# Side-chain swaps in a minibinder against a putative bacterial glycosyltransferase

Target, a putative bacterial glycosyltransferase (possibly one domain of it): MTVTILALTLNEIVGVKAILPQIDPAWYNQLIVVDGGSTDGTIEWCRENGYEVYVQKRKGIRFAYLEVMSHITGDVILTLSPDGNCEPTVIPLILEKMTHGYDLVIGSRYLDDATSSDDDLVTGFGNWLFTRTVNLLHHASYTDCMVIYRAFTKQLVYDLQLEQEDCYLLPEKLFKTVISWEPLMAVRAAKAKMKICEVAAGEPERLGGERKLQIFRWGAAYYFQFWRELWFWKPRSSK

Starting minibinder: QPYTREEVRILVRFLAAVLEEAGDPELLAKLQRVSREAEEAGADGDSWFEAIRSAFASEKLLRRLQR

Computed backbone of the complex, before any changes:
Amino acid sequence: MTVTILALTLNEIVGVKAILPQIDPAWYNQLIVVDGGSTDGTIEWCRENGYEVYVQKRKGIRFAYLEVMSHITGDVILTLSPDGNCEPTVIPLILEKMTHGYDLVIGSRYLDDATSSDDDLVTGFGNWLFTRTVNLLHHASYTDCMVIYRAFTKQLVYDLQLEQEDCYLLPEKLFKTVISWEPLMAVRAAKAKMKICEVAAGEPERLGGERKLQIFRWGAAYYFQFWRELWFWKPRSSK
Amino acid sequence: QPYTREEVRILVRFLAAVLEEAGDPELLAKLQRVSREAEEAGADGDSWFEAIRSAFASEKLLRRLQR
């Protein structure tokens, strides 16, 4: 098993200084910092400290993934964001599961439900709504289908056709936003009956009050996708 | 995982809000009608949700969203 770690960054100088040194080189074969065009010293610090940096040209996390795909040498991809909700000690736990033939392993913010009481109501309600809907529509058992912190086989991206633009265009147009592939990966992995598990990883990030309209647009676009996937896409082999 | 009736009611409300934002009053009206009929028939949560899921799995309904 060969592993590529993608660290997604945009103006995360504090996070990269804190998190990247805790990622043991023995855990991976390749680490790429995929940067959204930082201006706070993130790119410079990463390069000065020996990290490979790819600066994405198109805005949005999905385009970070798409632009870097040809640079990935690993058979397994682990994605993370060094923004404070990433616990690096979970990385080897996720990767250990991948050695047992899992197609997708999610670092769930809500496994074991230690955050049940007084977290941000918007974040907690949104995760419940989306995860419950995905589970019931597509016969899954996720606790967190939205998180970036996950590992999956490189081949899974192509088997689930997550790189193809047609599945994002209508939701983005209707709700005037740009979305990523993490929730769709969860939906399609369940539909394809892939081998999936979750490990407990960190605590949910508390959302601030700003940009609540943009959060609703993302949520609406994703929720529309969950229902559309009942007919829009079918696994080729019905695995 | 059994669906409770209250869970279905919450999901219907959010789906209705999504369809209203998308600007398709015919799909919104269909959601409301299918949901009301299932609820009034005394459907448990699973049967109520399945009625909605079946209505939205139809290619005829979703062709309107592709235009």

All structures and binding effects described here were computed, and none was measured.

## Helix 4 and the surface around target Trp231

The first design changed Leu65 to Trp in binder helix 4, where the leucine had rested against target Phe224. The variant was predicted to gain a great deal of affinity over the starting binder. Trp65 kept that contact, reached target Arg228 and Trp231, and hydrogen-bonded to Arg228 through its backbone. Binder Arg53 also gained a hydrogen bond to the backbone of target Leu137. The broad indole probably covered surface that leucine could not span. This design became the template, the best binder so far and the basis for further swaps.

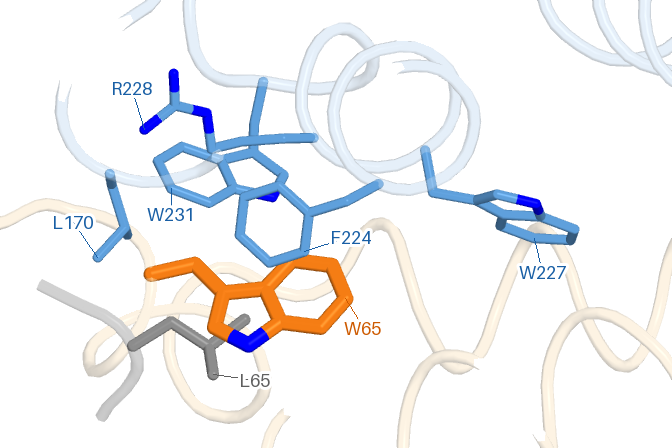
Leu65 to Trp, with the old side chain in gray, the new one in orange, and target residues including Phe224, Arg228 and Trp231 in blue. Here and below, any dashes link polar atoms that lie close in one sampled model; the text follows the consensus of the predictions, so the two can differ.

The next design combined Lys30 to Glu in helix 2 with Gln66 to Arg in helix 4. Lys30 had made no lasting target contact, whereas Gln66 had touched target Trp231. The pair gave what was likely a better binder than the template, according to the prediction. Glu30 stayed out of the interface and Arg66 still lay against Trp231, so the contacts did not explain the gain or assign it to either swap. Both were carried forward.

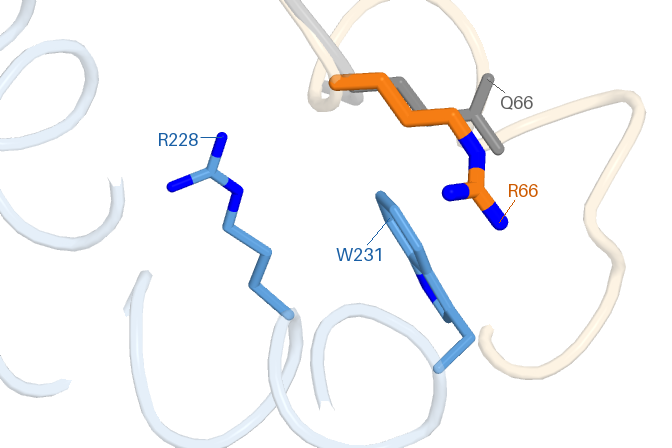
Gln66 to Arg, beside target Arg228 and Trp231.

The binder was then changed by Trp65 to Leu, replacing the ring that lay across target Phe224, Arg228 and Trp231. What followed was a large predicted impairment of binding. Leu65 only grazed target Leu170, Arg228 and Trp231, its backbone hydrogen bond was gone, and contacts along binder helix 1 shifted. This supported the view of the indole as an anchor, and the template kept Trp65.

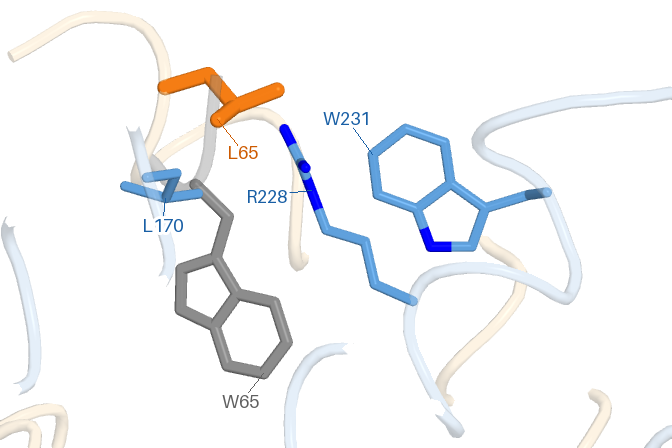
Trp65 to Leu near target Leu170, Arg228 and Trp231, with the old binder superimposed on the new pose.

## Helix 1, the N-terminal loop and position 65

Glu7 to Arg altered a helix 1 residue that had touched target Trp128 and formed a salt bridge with target Arg132. Computed affinity worsened. Arg7 kept the Trp128 contact, formed salt bridges with target Asp118 and Asp119, and hydrogen-bonded to the Asp118 backbone, but it also sat close to Arg132. Trading attraction for repulsion there probably outweighed the new pairings, and Glu7 was retained.

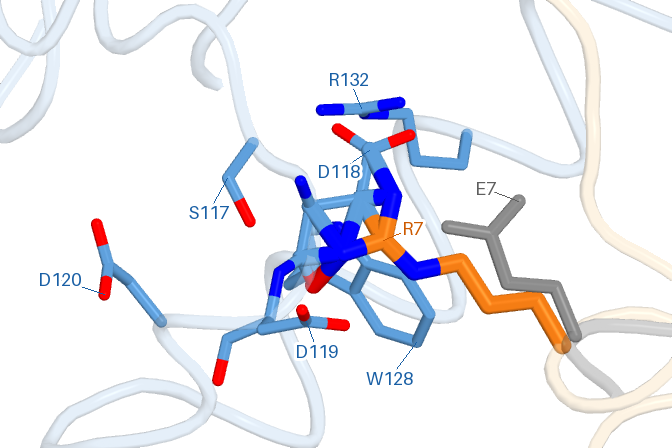
Glu7 to Arg, among target Asp118, Asp119, Trp128 and Arg132.

Tyr3 to Phe removed the hydroxyl from a binder loop residue that had leaned on target Trp128, Arg132 and Leu136. The swap had a neutral influence on modelled binding. Phe3 still met Arg132 and Leu136, suggesting that neither the hydroxyl nor the Trp128 contact contributed much. The template was unchanged.

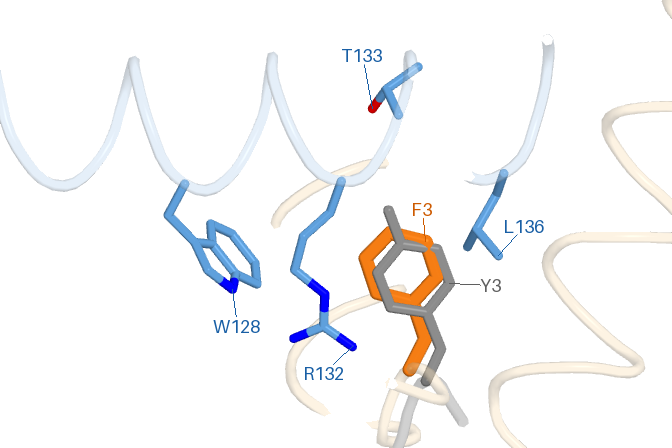
Tyr3 to Phe, with target Trp128, Arg132, Thr133 and Leu136.

Leu15 to His placed a polar ring in helix 1, where leucine had nestled against target Tyr223 and Trp227. The variant was expected to keep roughly the affinity of the template. His15 held both contacts and added a hydrogen bond to Tyr223, which may have just repaid the cost of taking a polar group out of water. Leu15 stayed.

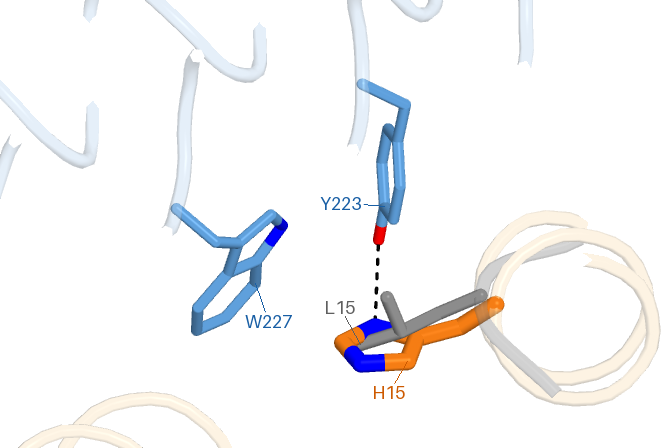
Leu15 to His, next to target Tyr223 and Trp227.

Back in helix 4, Trp65 to Gly removed the side chain that had covered target Phe224, Arg228 and Trp231. The model indicated a far poorer binder than the template. Gly65 made only glancing contact with target Trp231 and Phe232. As with leucine, the loss of aromatic surface was the likely cause, and glycine may also have loosened the helix. The swap was not adopted.

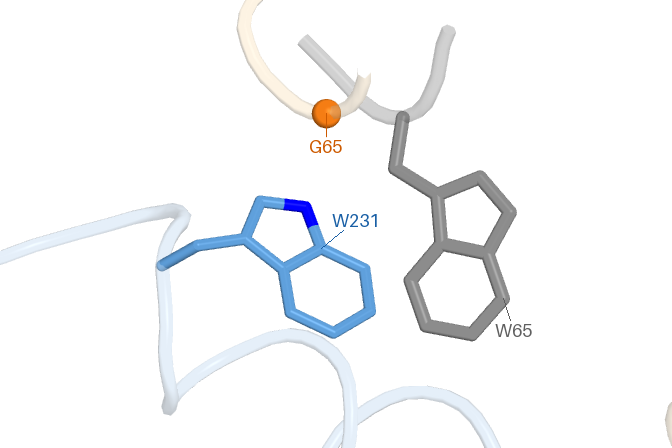
Trp65 to Gly near target Trp231, with the old binder overlaid on the new pose.

Helix 1 was next changed by Leu11 to Gln, at a position that had contacted target Leu129. The predicted consequence was enhanced binding. Gln11 settled against target Thr133 and Tyr223 and hydrogen-bonded to both, while its backbone also bonded to Tyr223. Elsewhere, binder Val18, Ala22 and Phe56 gained contacts, and binder Phe14 and Arg53 lost some. The amide probably suited this spot because it could partner hydroxyl groups within an otherwise oily surface. This design became the template.

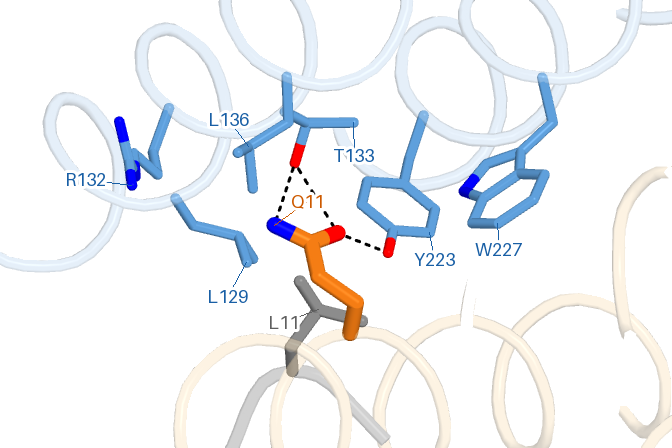
Leu11 to Gln, with target residues including Leu129, Thr133 and Tyr223.

## Helix 3 and its neighbors around target Leu136 and Trp227

One design paired Phe49 to Met in helix 3 with Leu62 to Ile in helix 4. Phe49 had touched target Leu137 and Trp227, and Leu62 had touched target Trp231. Predicted affinity improved. Met49 contacted only Trp227, Ile62 remained on Trp231, and binder Arg53 gained a hydrogen bond to the Leu137 backbone. The flexible methionine may have left room for that bond, but the effects of the two swaps were not separated. Both entered the template.

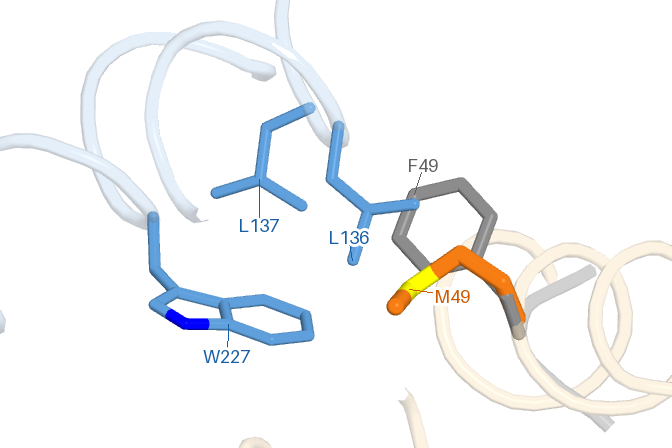
Phe49 to Met, beside target Leu136, Leu137 and Trp227.

Tyr3 to His replaced a residue that, in this template, lay against target Leu136 and hydrogen-bonded to its backbone. The swap neither favored nor disfavored computed binding to any clear degree. His3 reproduced both interactions, so a smaller ring appeared to serve about equally well. The template kept Tyr3.

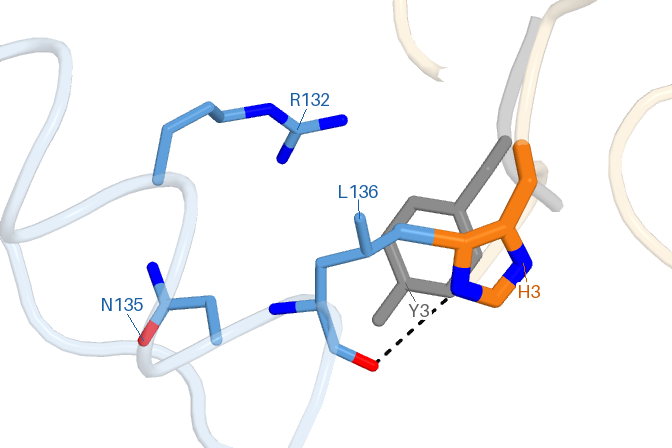
Tyr3 to His, with target Arg132, Asn135 and Leu136.

Met49 to Phe and Arg53 to Gly were made together in helix 3. Met49 had rested on target Trp227, while Arg53 had touched target Leu230 and hydrogen-bonded to the backbones of target Leu136 and Leu137. The variant was predicted to lose much of its affinity. Phe49 contacted Leu136, Leu137 and Trp227, but Gly53 scarcely reached Trp227 and Leu230, and binder Tyr3 also lost its bond to Leu136. Because earlier templates had accommodated Phe49, removal of the arginine was the likelier cause, although it was not tested alone. Neither swap was kept.

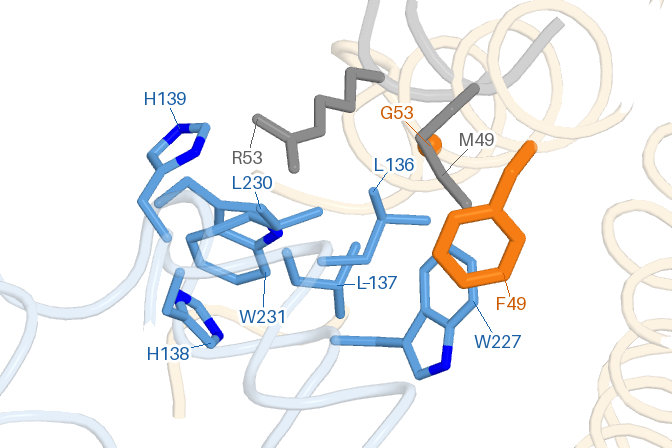
Met49 to Phe and Arg53 to Gly, with target residues including Leu136, Leu137, Trp227 and Leu230.

Another design joined Phe14 to Pro in helix 1 with Arg53 to Phe. Phe14 had sat among target Phe125, Leu129 and Tyr223, and Arg53 had engaged target Leu230 and the backbones of Leu136 and Leu137. The prediction pointed to a far poorer binder than the template. No reliable bound arrangement emerged, so new contacts could not be assigned. Proline may have disrupted helix 1, and a phenyl ring could not supply arginine's hydrogen bonds, but the share of each was unknown. The template stood.

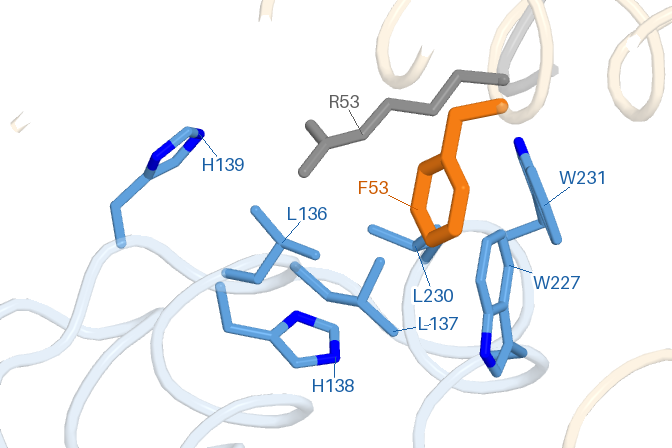
Arg53 to Phe, with the variant placed on the earlier design's pose near target Leu136, Leu137 and Leu230.

The binder was then changed by Phe14 to Leu and Phe56 to Ala. The first ring had contacted target Phe125, Leu129 and Tyr223, and the second, in helix 3, had spanned target Trp227 and Trp231. Modelled binding was severely impaired. Leu14 no longer reached Phe125, and Ala56 touched only Trp227. Binder Ala22 also left target Leu174 and Phe175, and binder Trp65 lost its backbone hydrogen bond. Together, the smaller side chains probably left the interface underfilled, and neither was carried forward.

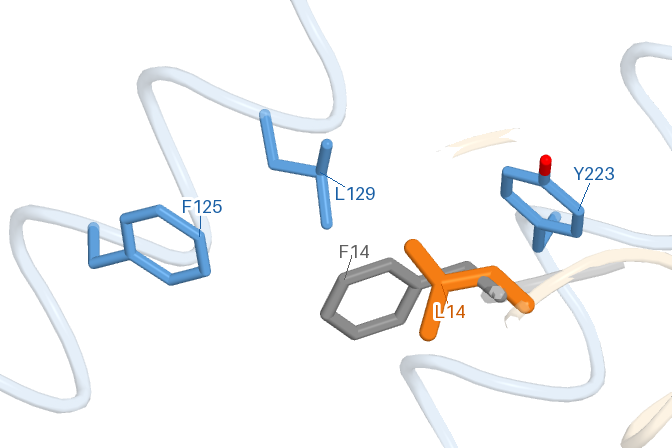
Phe14 to Leu, among target Phe125, Leu129 and Tyr223.

Phe56 to Trp and Ile62 to Tyr enlarged two binder residues that had both touched target Trp231, with Phe56 also meeting target Trp227. Computed affinity worsened sharply. Trp56 contacted target Trp227 and Leu230 and formed hydrogen bonds with the Trp227 backbone and Trp231, while Tyr62 stayed on Trp231. However, binder Val18 lost contact with target Tyr223, as did binder Leu19 with target Phe224. The combined bulk may have shifted helix 1 from its seat. The template was left as it was.

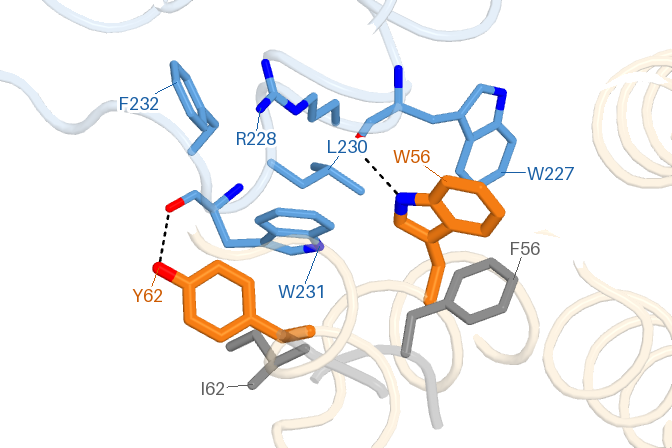
Phe56 to Trp and Ile62 to Tyr, with target residues including Trp227, Leu230 and Trp231.

## The rim of the interface

Tyr3 to Val was combined with Ala57 to Val in helix 3. Tyr3 had touched and hydrogen-bonded to target Leu136, whereas Ala57 had only brushed target Trp231. The pair strongly disfavored predicted binding. Val3 kept the Leu136 contact without the hydrogen bond, and Val57 pressed against target Leu230 and Trp231. Meanwhile, binder Leu19, Ala22 and Phe56 lost contact with target Phe224, Phe175 and Trp231, respectively. Loss of the ring at position 3, crowding at position 57, or both could have been responsible. Neither swap was retained.

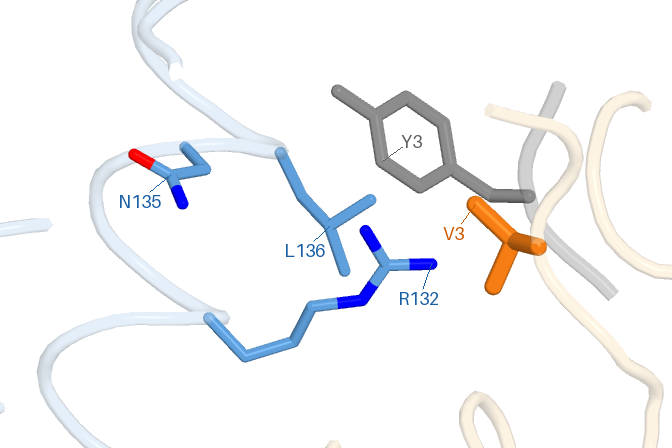
Tyr3 to Val, beside target Arg132, Asn135 and Leu136.

Arg64 to Trp changed a helix 4 residue that had made only faint contact with target Leu170. The variant was predicted to lose affinity. Trp64 likewise only skimmed Leu170, and binder Ala57 gained contact with target Trp231. The contacts did not explain the loss, and Arg64 was kept.

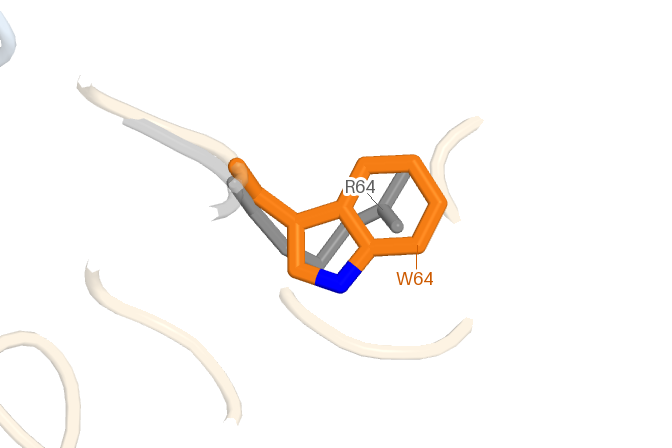
Arg64 to Trp, with no target residue near enough to be drawn.

## The interface as a whole

The best design overall was the template carrying Leu11 to Gln, Lys30 to Glu, Phe49 to Met, Leu62 to Ile, Leu65 to Trp and Gln66 to Arg. It was predicted to bind far better than the starting minibinder, and its interface was modelled with confidence.

Its sequence: QPYTREEVRIQVRFLAAVLEEAGDPELLAELQRVSREAEEAGADGDSWMEAIRSAFASEKLIRRWRR

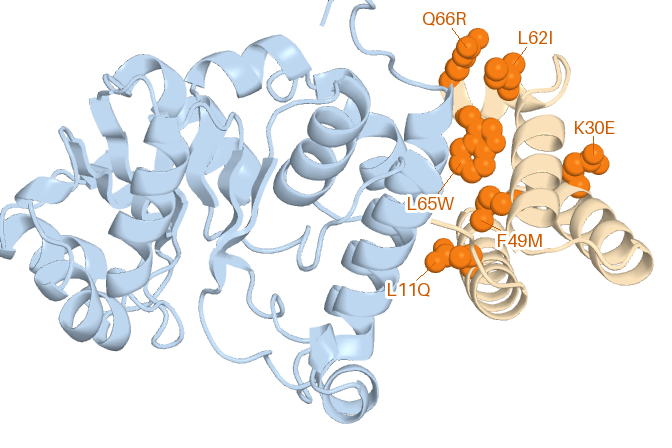
The whole final complex, with the target in pale blue, the binder in pale orange, and side chains that differ from the start as orange spheres.

The predictions favored a binder that covered the target's aromatic helical surface with closely fitted hydrophobic side chains. The clearest preference was tryptophan at binder position 65, lying across target Phe224, Trp227, Arg228 and Trp231. In helix 1, Phe14, Leu15 and Val18 gathered around target Tyr223. Binder Met49, Ile52 and Phe56 covered target Trp227, and binder Phe56 and Ile62 met target Trp231.

Polar groups were favored where they had specific partners: binder Gln11 with target Thr133 and Tyr223, binder Glu7 with target Arg132 and, on evidence from paired swaps only, binder Arg53 with the target backbone at Leu136 and Leu137. Binder position 3 accepted Tyr, Phe or His, and position 15 accepted Leu or His.

The predictions disfavored leucine or glycine at binder position 65, a positive charge at 7 and tryptophan at 64. They also disfavored paired swaps that removed Arg53, shrank both Phe14 and Phe56, enlarged both 56 and 62, or put valine at both 3 and 57. Added bulk was best placed where it extended the contact surface while leaving the rest of the interface seated.